# Nanobody substitutions against FtsK

The target is the DNA translocase FtsK from Alcaligenaceae, possibly a single domain of it.

Target sequence: MGDPDDEPYQLAVNVVLENKVASISAIQRHLAIGYNQAARHLERMERDGIVSAMEPNGHREILWANAPA

Starting nanobody, numbered sequentially along the chain: QVQLVESGGGLVQAGDSLRLSCAASGRISSRYNMAWFRQAPGKEREFVAAIHWRVGLTYYADSVRGRFTISKDNAKNTVNLRMNSLKSEDTAIYYCAAVDVKVPVPSIRASTVDYWGQGTQVTVSS

Structure prediction before any mutation:
Amino acid sequence: MGDPDDEPYQLAVNVVLENKVASISAIQRHLAIGYNQAARHLERMERDGIVSAMEPNGHREILWANAPA
Amino acid sequence: QVQLVESGGGLVQAGDSLRLSCAASGRISSRYNMAWFRQAPGKEREFVAAIHWRVGLTYYADSVRGRFTISKDNAKNTVNLRMNSLKSEDTAIYYCAAVDVKVPVPSIRASTVDYWGQGTQVTVSS
Repeated sequence: MGDPDDEPYQLAVNVVLENKVASISAIQRHLAIGYNQAARHLERMERDGIVSAMEPNGHREILWANAPA
Repeated sequence: QVQLVESGGGLVQAGDSLRLSCAASGRISSRYNMAWFRQAPGKEREFVAAIHWRVGLTYYADSVRGRFTISKDNAKNTVNLRMNSLKSEDTAIYYCAAVDVKVPVPSIRASTVDYWGQGTQVTVSS
């Protein structure tokens, strides 16, 4: 668990890793948050190395894998 | 620049536990994830575990999942590996490693490491 001030970001990271999806719309749906907030989470994940920069084909790779169960 | 020094290795019996520590000299920046590798005699270095330095996400090789726990202490600038239920096949030199965060975690291998420690020997006798 991270810093309580980072809880919304940690939830977004969990969405990306658990669902294996690095898209704004997936984060919006799972967390019921706005487009700009979801976009900011993905940009931060890029800076943190959790997802890649957007590739020319419009996709982002997921650079981290979930911890095992 | 990051300099890595491992400690905590030794001779133990099968079933024992051991805790390795990796002290970093200098600031581990958000550019790096931290990992443990090991090298058994006559084998290549193999990935053991990784931890995301900023977020604390963990990832384990199948051979150690459930027995080993990687952890970090950002204030002490250390990365630790707690090894439980040790087996003879865990005998190896264990290396602390720093890997660029842009390397996908499932693709981490020895050639992707930017900084290595000197290693610490773990010997598990039956």

All structures and binding effects described here are predicted by computation and have not been measured in the laboratory.

## Trial 1: V55S

Binder V55, in CDR2, lightly brushes target Y9, D48 and I50. Predicted affinity falls sharply with serine, and the starting design remains the parent. No reliable binding pose emerges. Even these light contacts may depend on a nonpolar side chain, which a small hydroxyl group cannot replace.

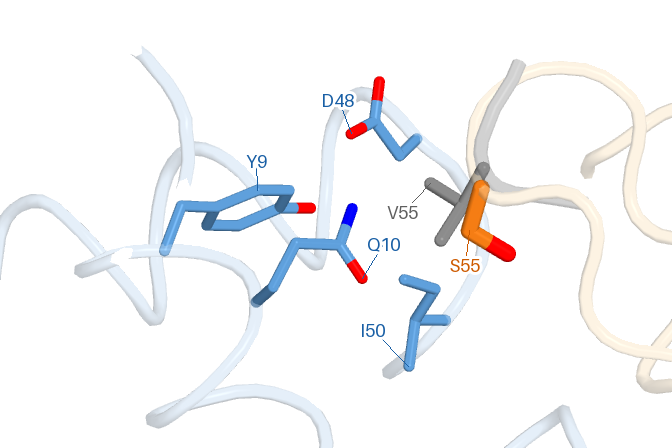
V55S overlaid on the parent's pose near target Y9, D48 and I50, with the old side chain gray, the new one orange and target residues blue. Only one of the repeated predictions is pictured each time, with dashes for its possible hydrogen bonds; the text counts only contacts that most of the models share.

## Trial 2: H52N/P104V

In CDR2, H52 hydrogen-bonds to the backbone of target D48 and packs against D48 and W64. In CDR3, P104 rests on target L63. Predicted binding is essentially unchanged, so the parent stays.

N52 keeps the hydrogen bond and the W64 contact, suggesting that an amide can stand in for the imidazole. V104 only grazes target E61 and L63, while binder R54 and Y59 gain packing on target D48 and N66, respectively.

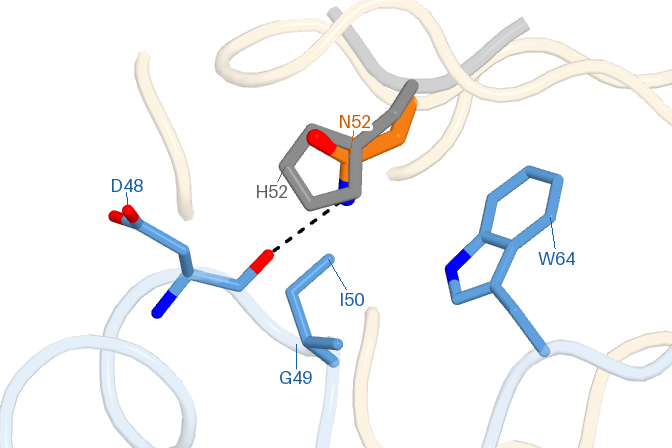
H52N beside target D48, I50 and W64.

## Trial 3: L57K

CDR2 residue L57 packs against target L17, I50 and W64. The lysine variant is predicted to bind far worse and is dropped. Its placement on the target is uncertain, probably because a charge is costly to bury in this hydrophobic patch.

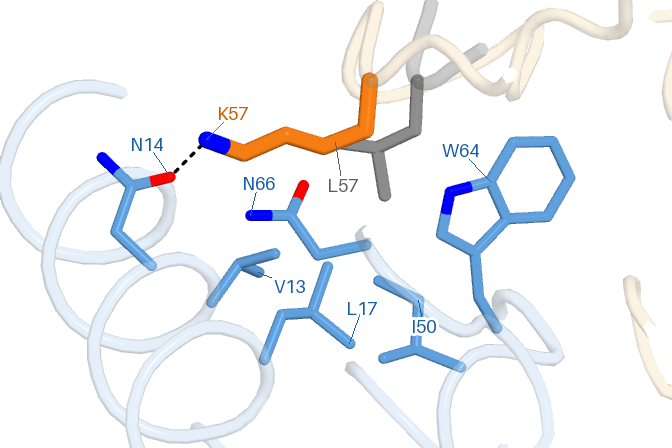
L57K among target V13, L17, I50 and W64.

## Trial 4: L57W/Y59S

This pair replaces L57, on the same hydrophobic patch, and nearby Y59, which lies against target A65. The calculation strongly disfavors it, and the parent is kept. There is no dependable pose to inspect. Tryptophan may be too bulky, serine may give up useful aromatic packing, or both.

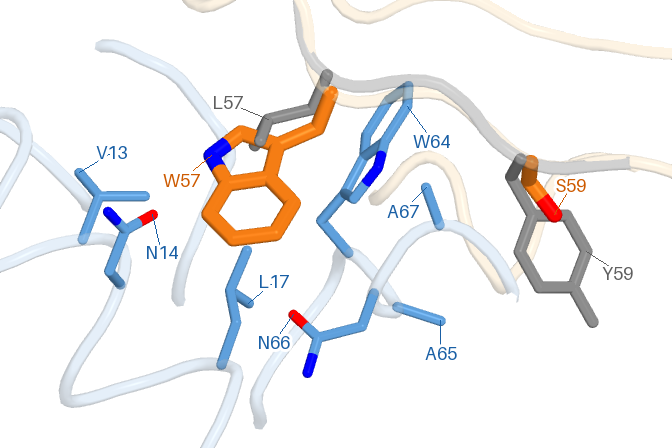
L57W/Y59S overlaid on the parent's pose near target L17, W64 and A65.

## Trial 5: A50G/L57I

Binder A50, in CDR2, has only a glancing contact with target W64, while L57 lies on target L17, I50 and W64. Together the substitutions are predicted to diminish binding greatly, and they are discarded. The complex cannot be modelled with confidence. Glycine could loosen the base of the loop and isoleucine branches differently from leucine, but this trial cannot separate those effects.

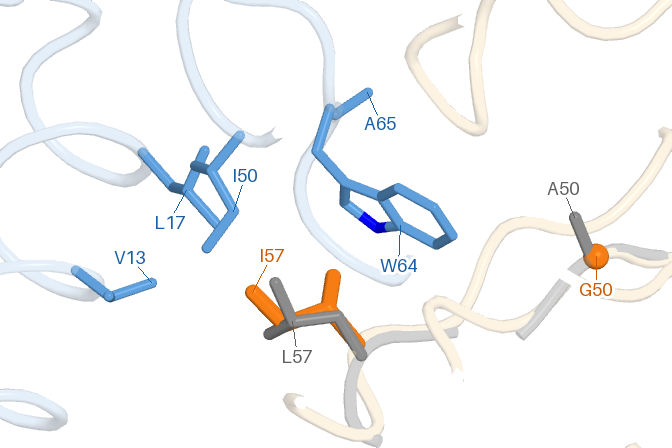
A50G/L57I overlaid on the parent's pose near target L17, I50 and W64.

## Trial 6: V55P

Proline replaces the valine that skims target Y9, D48 and I50. This is expected to hurt, though less than serine, so V55 stays. Again no clear pose is found. Proline preserves nonpolar character, but its ring restricts the backbone and may distort the CDR2 turn.

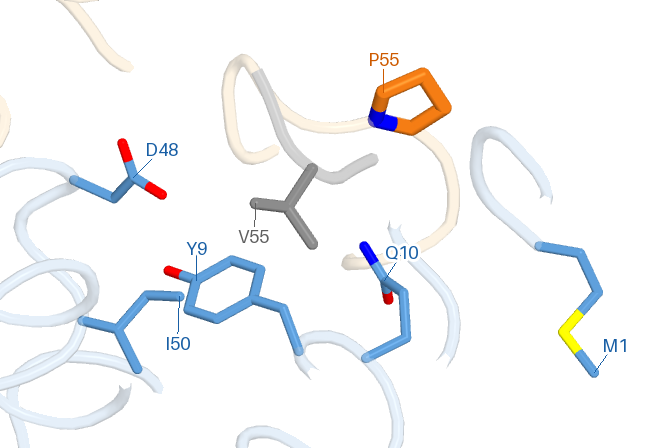
V55P overlaid on the parent's pose near target Y9, D48 and I50.

## Trial 7: V105F

V105, in CDR3, makes a backbone-to-backbone hydrogen bond with target L63 and packs on target W64. With phenylalanine, predicted affinity falls steeply and the parent is retained. The variant has no trustworthy pose. A large ring may crowd W64 and hold the two backbones too far apart to pair.

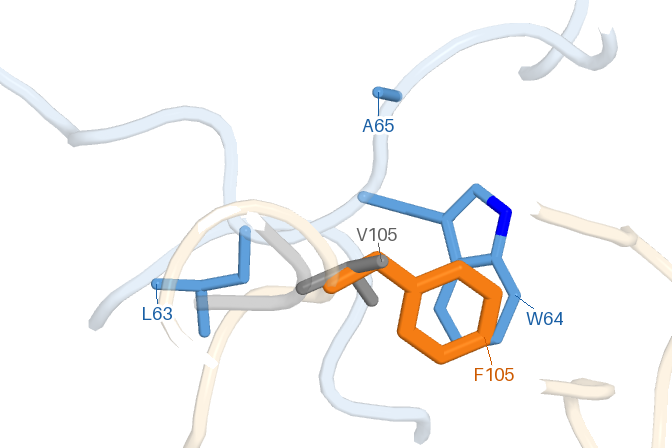
V105F overlaid on the parent's pose near target L63, W64 and A65.

## Trial 8: V101I/P106E

Both CDR3 residues make marginal contacts, V101 with target D48, G49 and L63, and P106 with L63. Predicted affinity rises, and this variant becomes the parent.

I101 now packs on target D48 and G49, while E106 just reaches target A65. Binder H52 and V55 also settle against target I50. Isoleucine's extra carbon plausibly fills a gap, although removing the proline could also help the loop adjust.

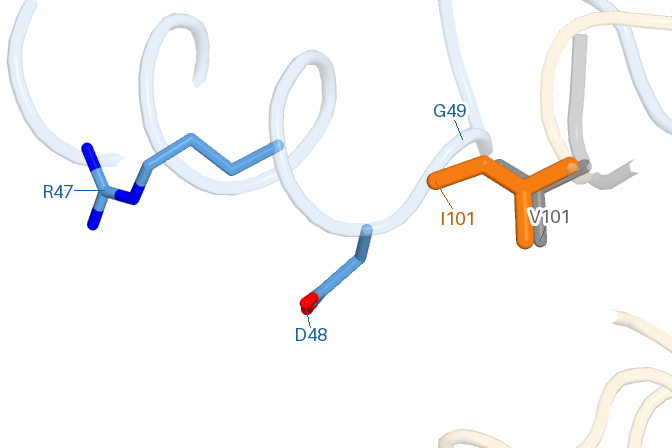
V101I beside target R47, D48 and G49.

## Trial 9: I51L/H52F

In CDR2, I51 grazes target W64. H52 bonds to the target D48 backbone and packs on D48, I50 and W64. The pair is predicted to bind much worse and is not kept. No convincing pose results. Phenylalanine cannot supply the side-chain hydrogen bond, making it the likelier cause, though I51L is not tested alone.

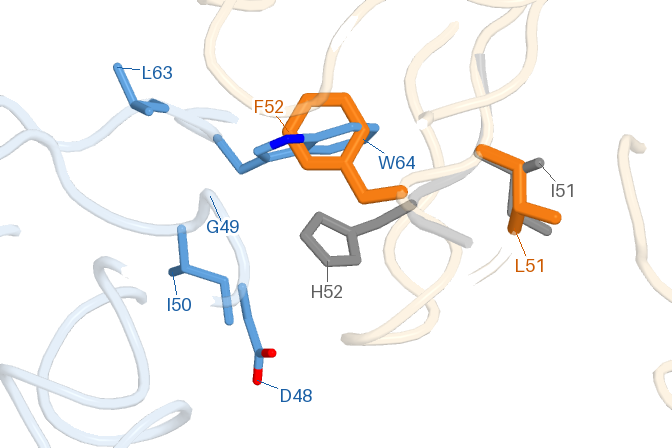
I51L/H52F overlaid on the parent's pose near target D48, I50 and W64.

## Trial 10: S30G/V103T

Neither S30 in CDR1 nor V103 in CDR3 touches the target consistently. The calculation rates the variant about level with the parent, which stays.

G30 remains out of contact, and T103 brushes target W64. Binder K102 gains a hydrogen bond to the target E46 backbone, but I101 loses its packing on target G49, so these changes may cancel.

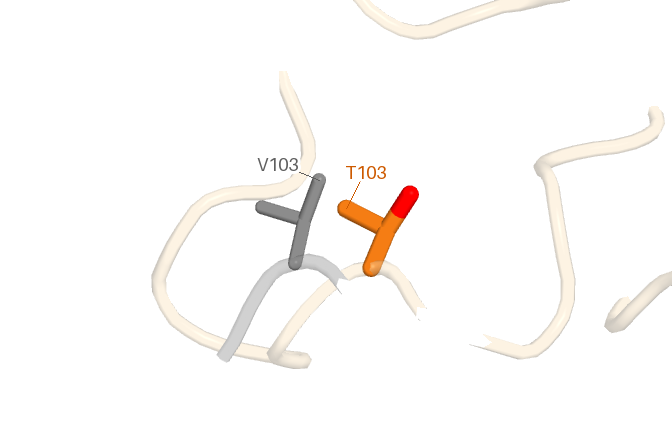
V103T, with no target residue close enough to be drawn.

## Trial 11: N33T/G56P

CDR1 residue N33 packs on target W64, and CDR2 residue G56 has no lasting target contact. The pair is predicted to boost binding and is carried forward as the parent.

T33 still lies on W64, and P56 grazes target Q10. Binder W53 gains packing and a hydrogen bond to the backbone at target D48, while R54 forms a salt bridge with target D6. Proline may stiffen CDR2 in a useful shape, and threonine's methyl may suit the indole ring, but neither effect is isolated.

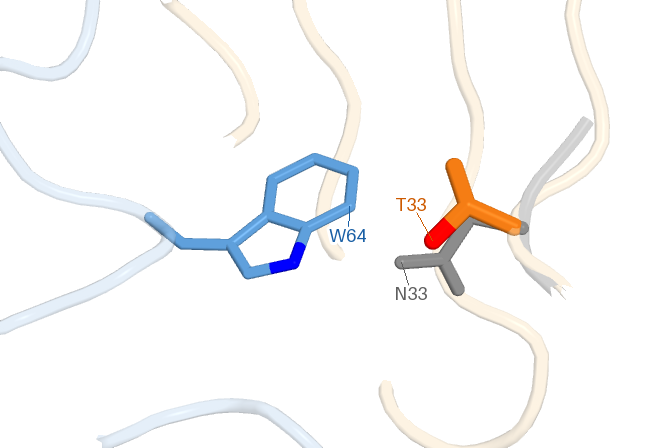
N33T beside target W64.

## Trial 12: T33L/E106Y

T33 sits against target W64, and E106 has a faint contact with target A65. Predicted affinity holds roughly steady, leaving the parent in place.

L33 also packs on W64, while Y106 skims target E61, I62 and L63. Binder L57 gains packing on target I50, but H52 loses it, and W53 loses its hold on target D48. The larger side chains seem to rearrange contacts without a net benefit.

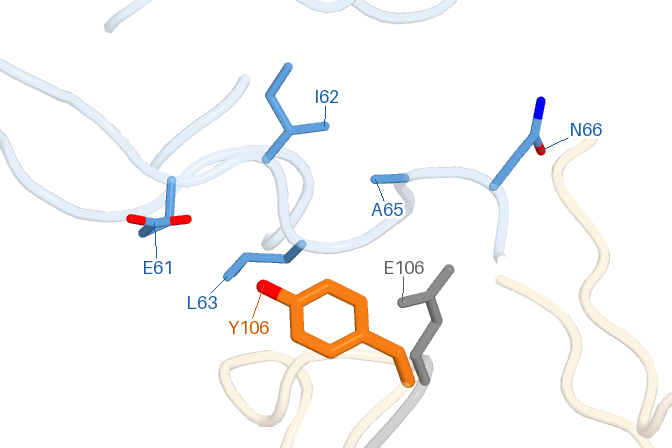
E106Y near target E61, I62, L63 and A65.

## Trial 13: I51L/I101F

I51 lightly contacts target W64, and I101 packs on target D48 and G49. The calculation disfavors this pair, so it is set aside.

Both new residues keep those contacts, and binder P56 and E106 gain packing on target Q10 and A65, respectively. However, R54 loses its salt bridge with target D6, and V55 no longer packs on target I50. Either substitution could be shifting CDR2. Because a pose survives with I51L here, H52F looks more responsible for the result of trial 9.

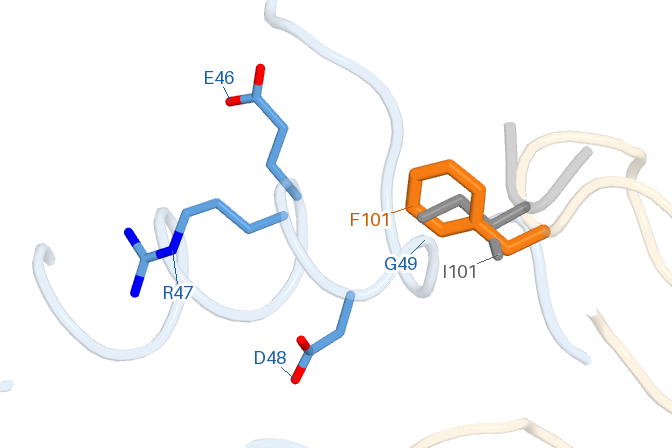
I101F beside target R47, D48 and G49.

## Trial 14: I51T/E106D

I51 and E106 only brush the target, at W64 and A65, respectively. Predicted binding shows no real change, and the parent stands. T51 keeps its light contact, whereas the shorter D106 has no steady partner. Neither side chain appears to carry much of the interface.

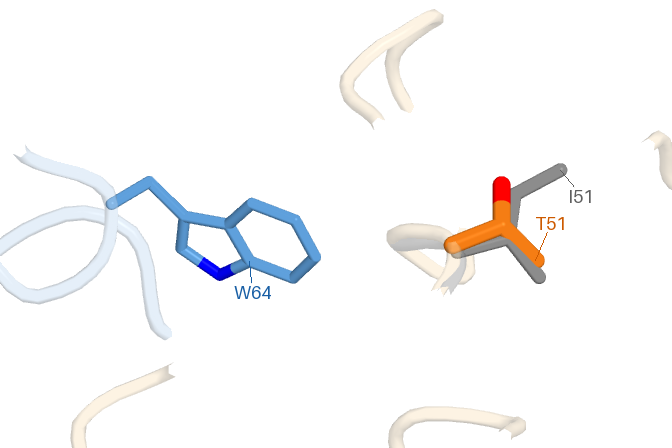
I51T near target W64.

## Trial 15: H52N/L57I

In the parent, H52 bonds to the target D48 backbone and packs on D48, I50 and W64. L57 packs on target L17 and W64. The variant is predicted to bind better and becomes the parent.

N52 retains the hydrogen bond and the W64 contact, and I57 adds target A67 to leucine's partners. Binder R54 gains packing on target D48, and Y59 on A67. The W53 contacts with D48 and the R54 salt bridge with target D6 disappear, so they seem dispensable.

The smaller amide and the branched isoleucine may fit together better around W64. Since isoleucine is accommodated here, A50G becomes the main suspect in trial 5, although the parents differ.

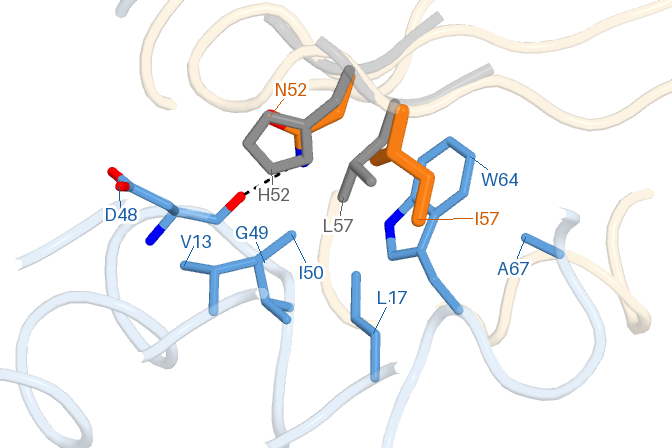
H52N/L57I near target L17, D48, W64 and A67.

## Trial 16: S30G

S30, in CDR1, now makes a fleeting contact with target R47. Glycine is favored by the calculation, and the variant is adopted as the parent.

G30 likewise only grazes R47, while binder V55 and I101 pick up packing on target D48. The contacts at position 30 do not explain the gain, which may come from added loop flexibility. S30G gave no predicted gain alongside V103T in trial 10, so its effect may depend on context.

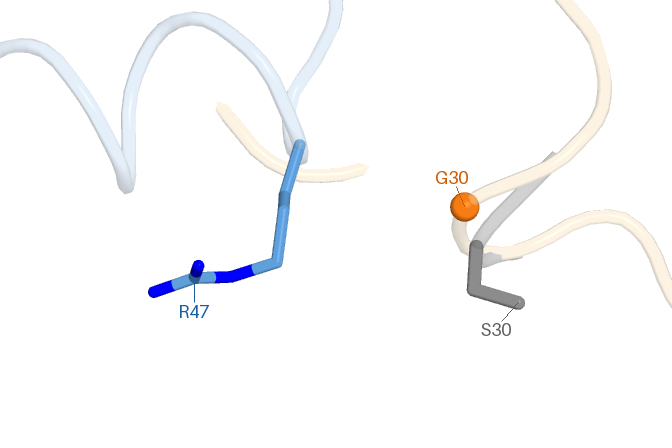
S30G near target R47.

## Trial 17: Y59N/V105T

Y59 packs on target W64 and A67. V105 also packs on W64 and pairs its backbone with that of target L63. These substitutions are expected to hurt badly, and the parent is kept. No pose can be assigned with confidence. Both replace nonpolar surface beside W64 with polar groups, a likely cause that cannot be pinned on either one.

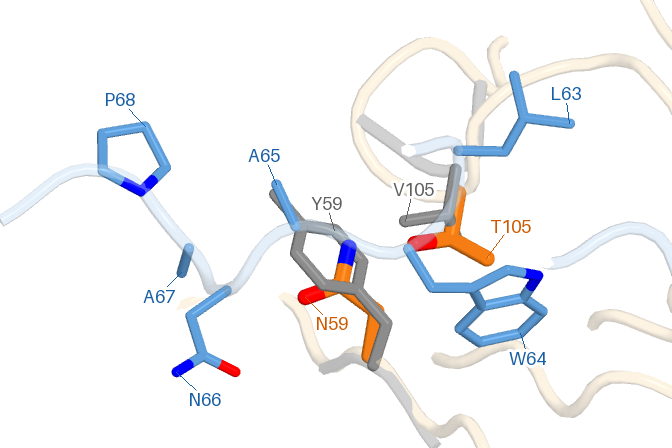
Y59N/V105T overlaid on the parent's pose near target L63, W64 and A67.

## Final design and target preferences

The best design comes from trial 16 and carries S30G/N33T/H52N/G56P/L57I/V101I/P106E. It is predicted to bind far better than the start, with a confidently modelled interface.

Final sequence: QVQLVESGGGLVQAGDSLRLSCAASGRISGRYTMAWFRQAPGKEREFVAAINWRVPITYYADSVRGRFTISKDNAKNTVNLRMNSLKSEDTAIYYCAAVDIKVPVESIRASTVDYWGQGTQVTVSS

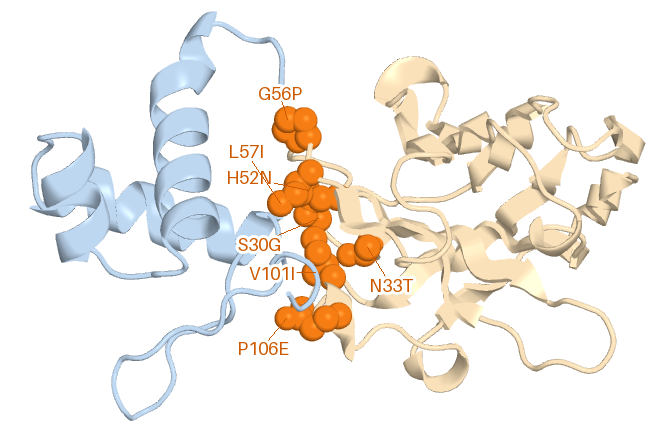
The final complex, with the target pale blue, the binder pale orange and side chains that differ from the start as orange spheres.

The predictions favor close, largely nonpolar packing around target W64, supplied by binder T33, N52, I57, Y59 and V105. Position 57 suits a medium aliphatic side chain that also reaches target L17. Position 105 suits a compact hydrophobic residue that allows backbone pairing with target L63, with P104 packing alongside.

Around target D48, the predictions favor a hydrogen-bond donor at binder position 52 and the salt bridge from R54. They also favor modest aliphatic residues, with V55 against target D48 and I50, and I101 against D48 and G49. G30 and P56 may contribute through loop shape, while positions 51 and 106 appear more tolerant.

The clearest changes to avoid are lysine at 57, serine or proline at 55, and phenylalanine at 105. On the weaker evidence of paired substitutions, the predictions also disfavor glycine at 50, large aromatic rings at 52, 57 or 101, and small polar residues at 59 or 105.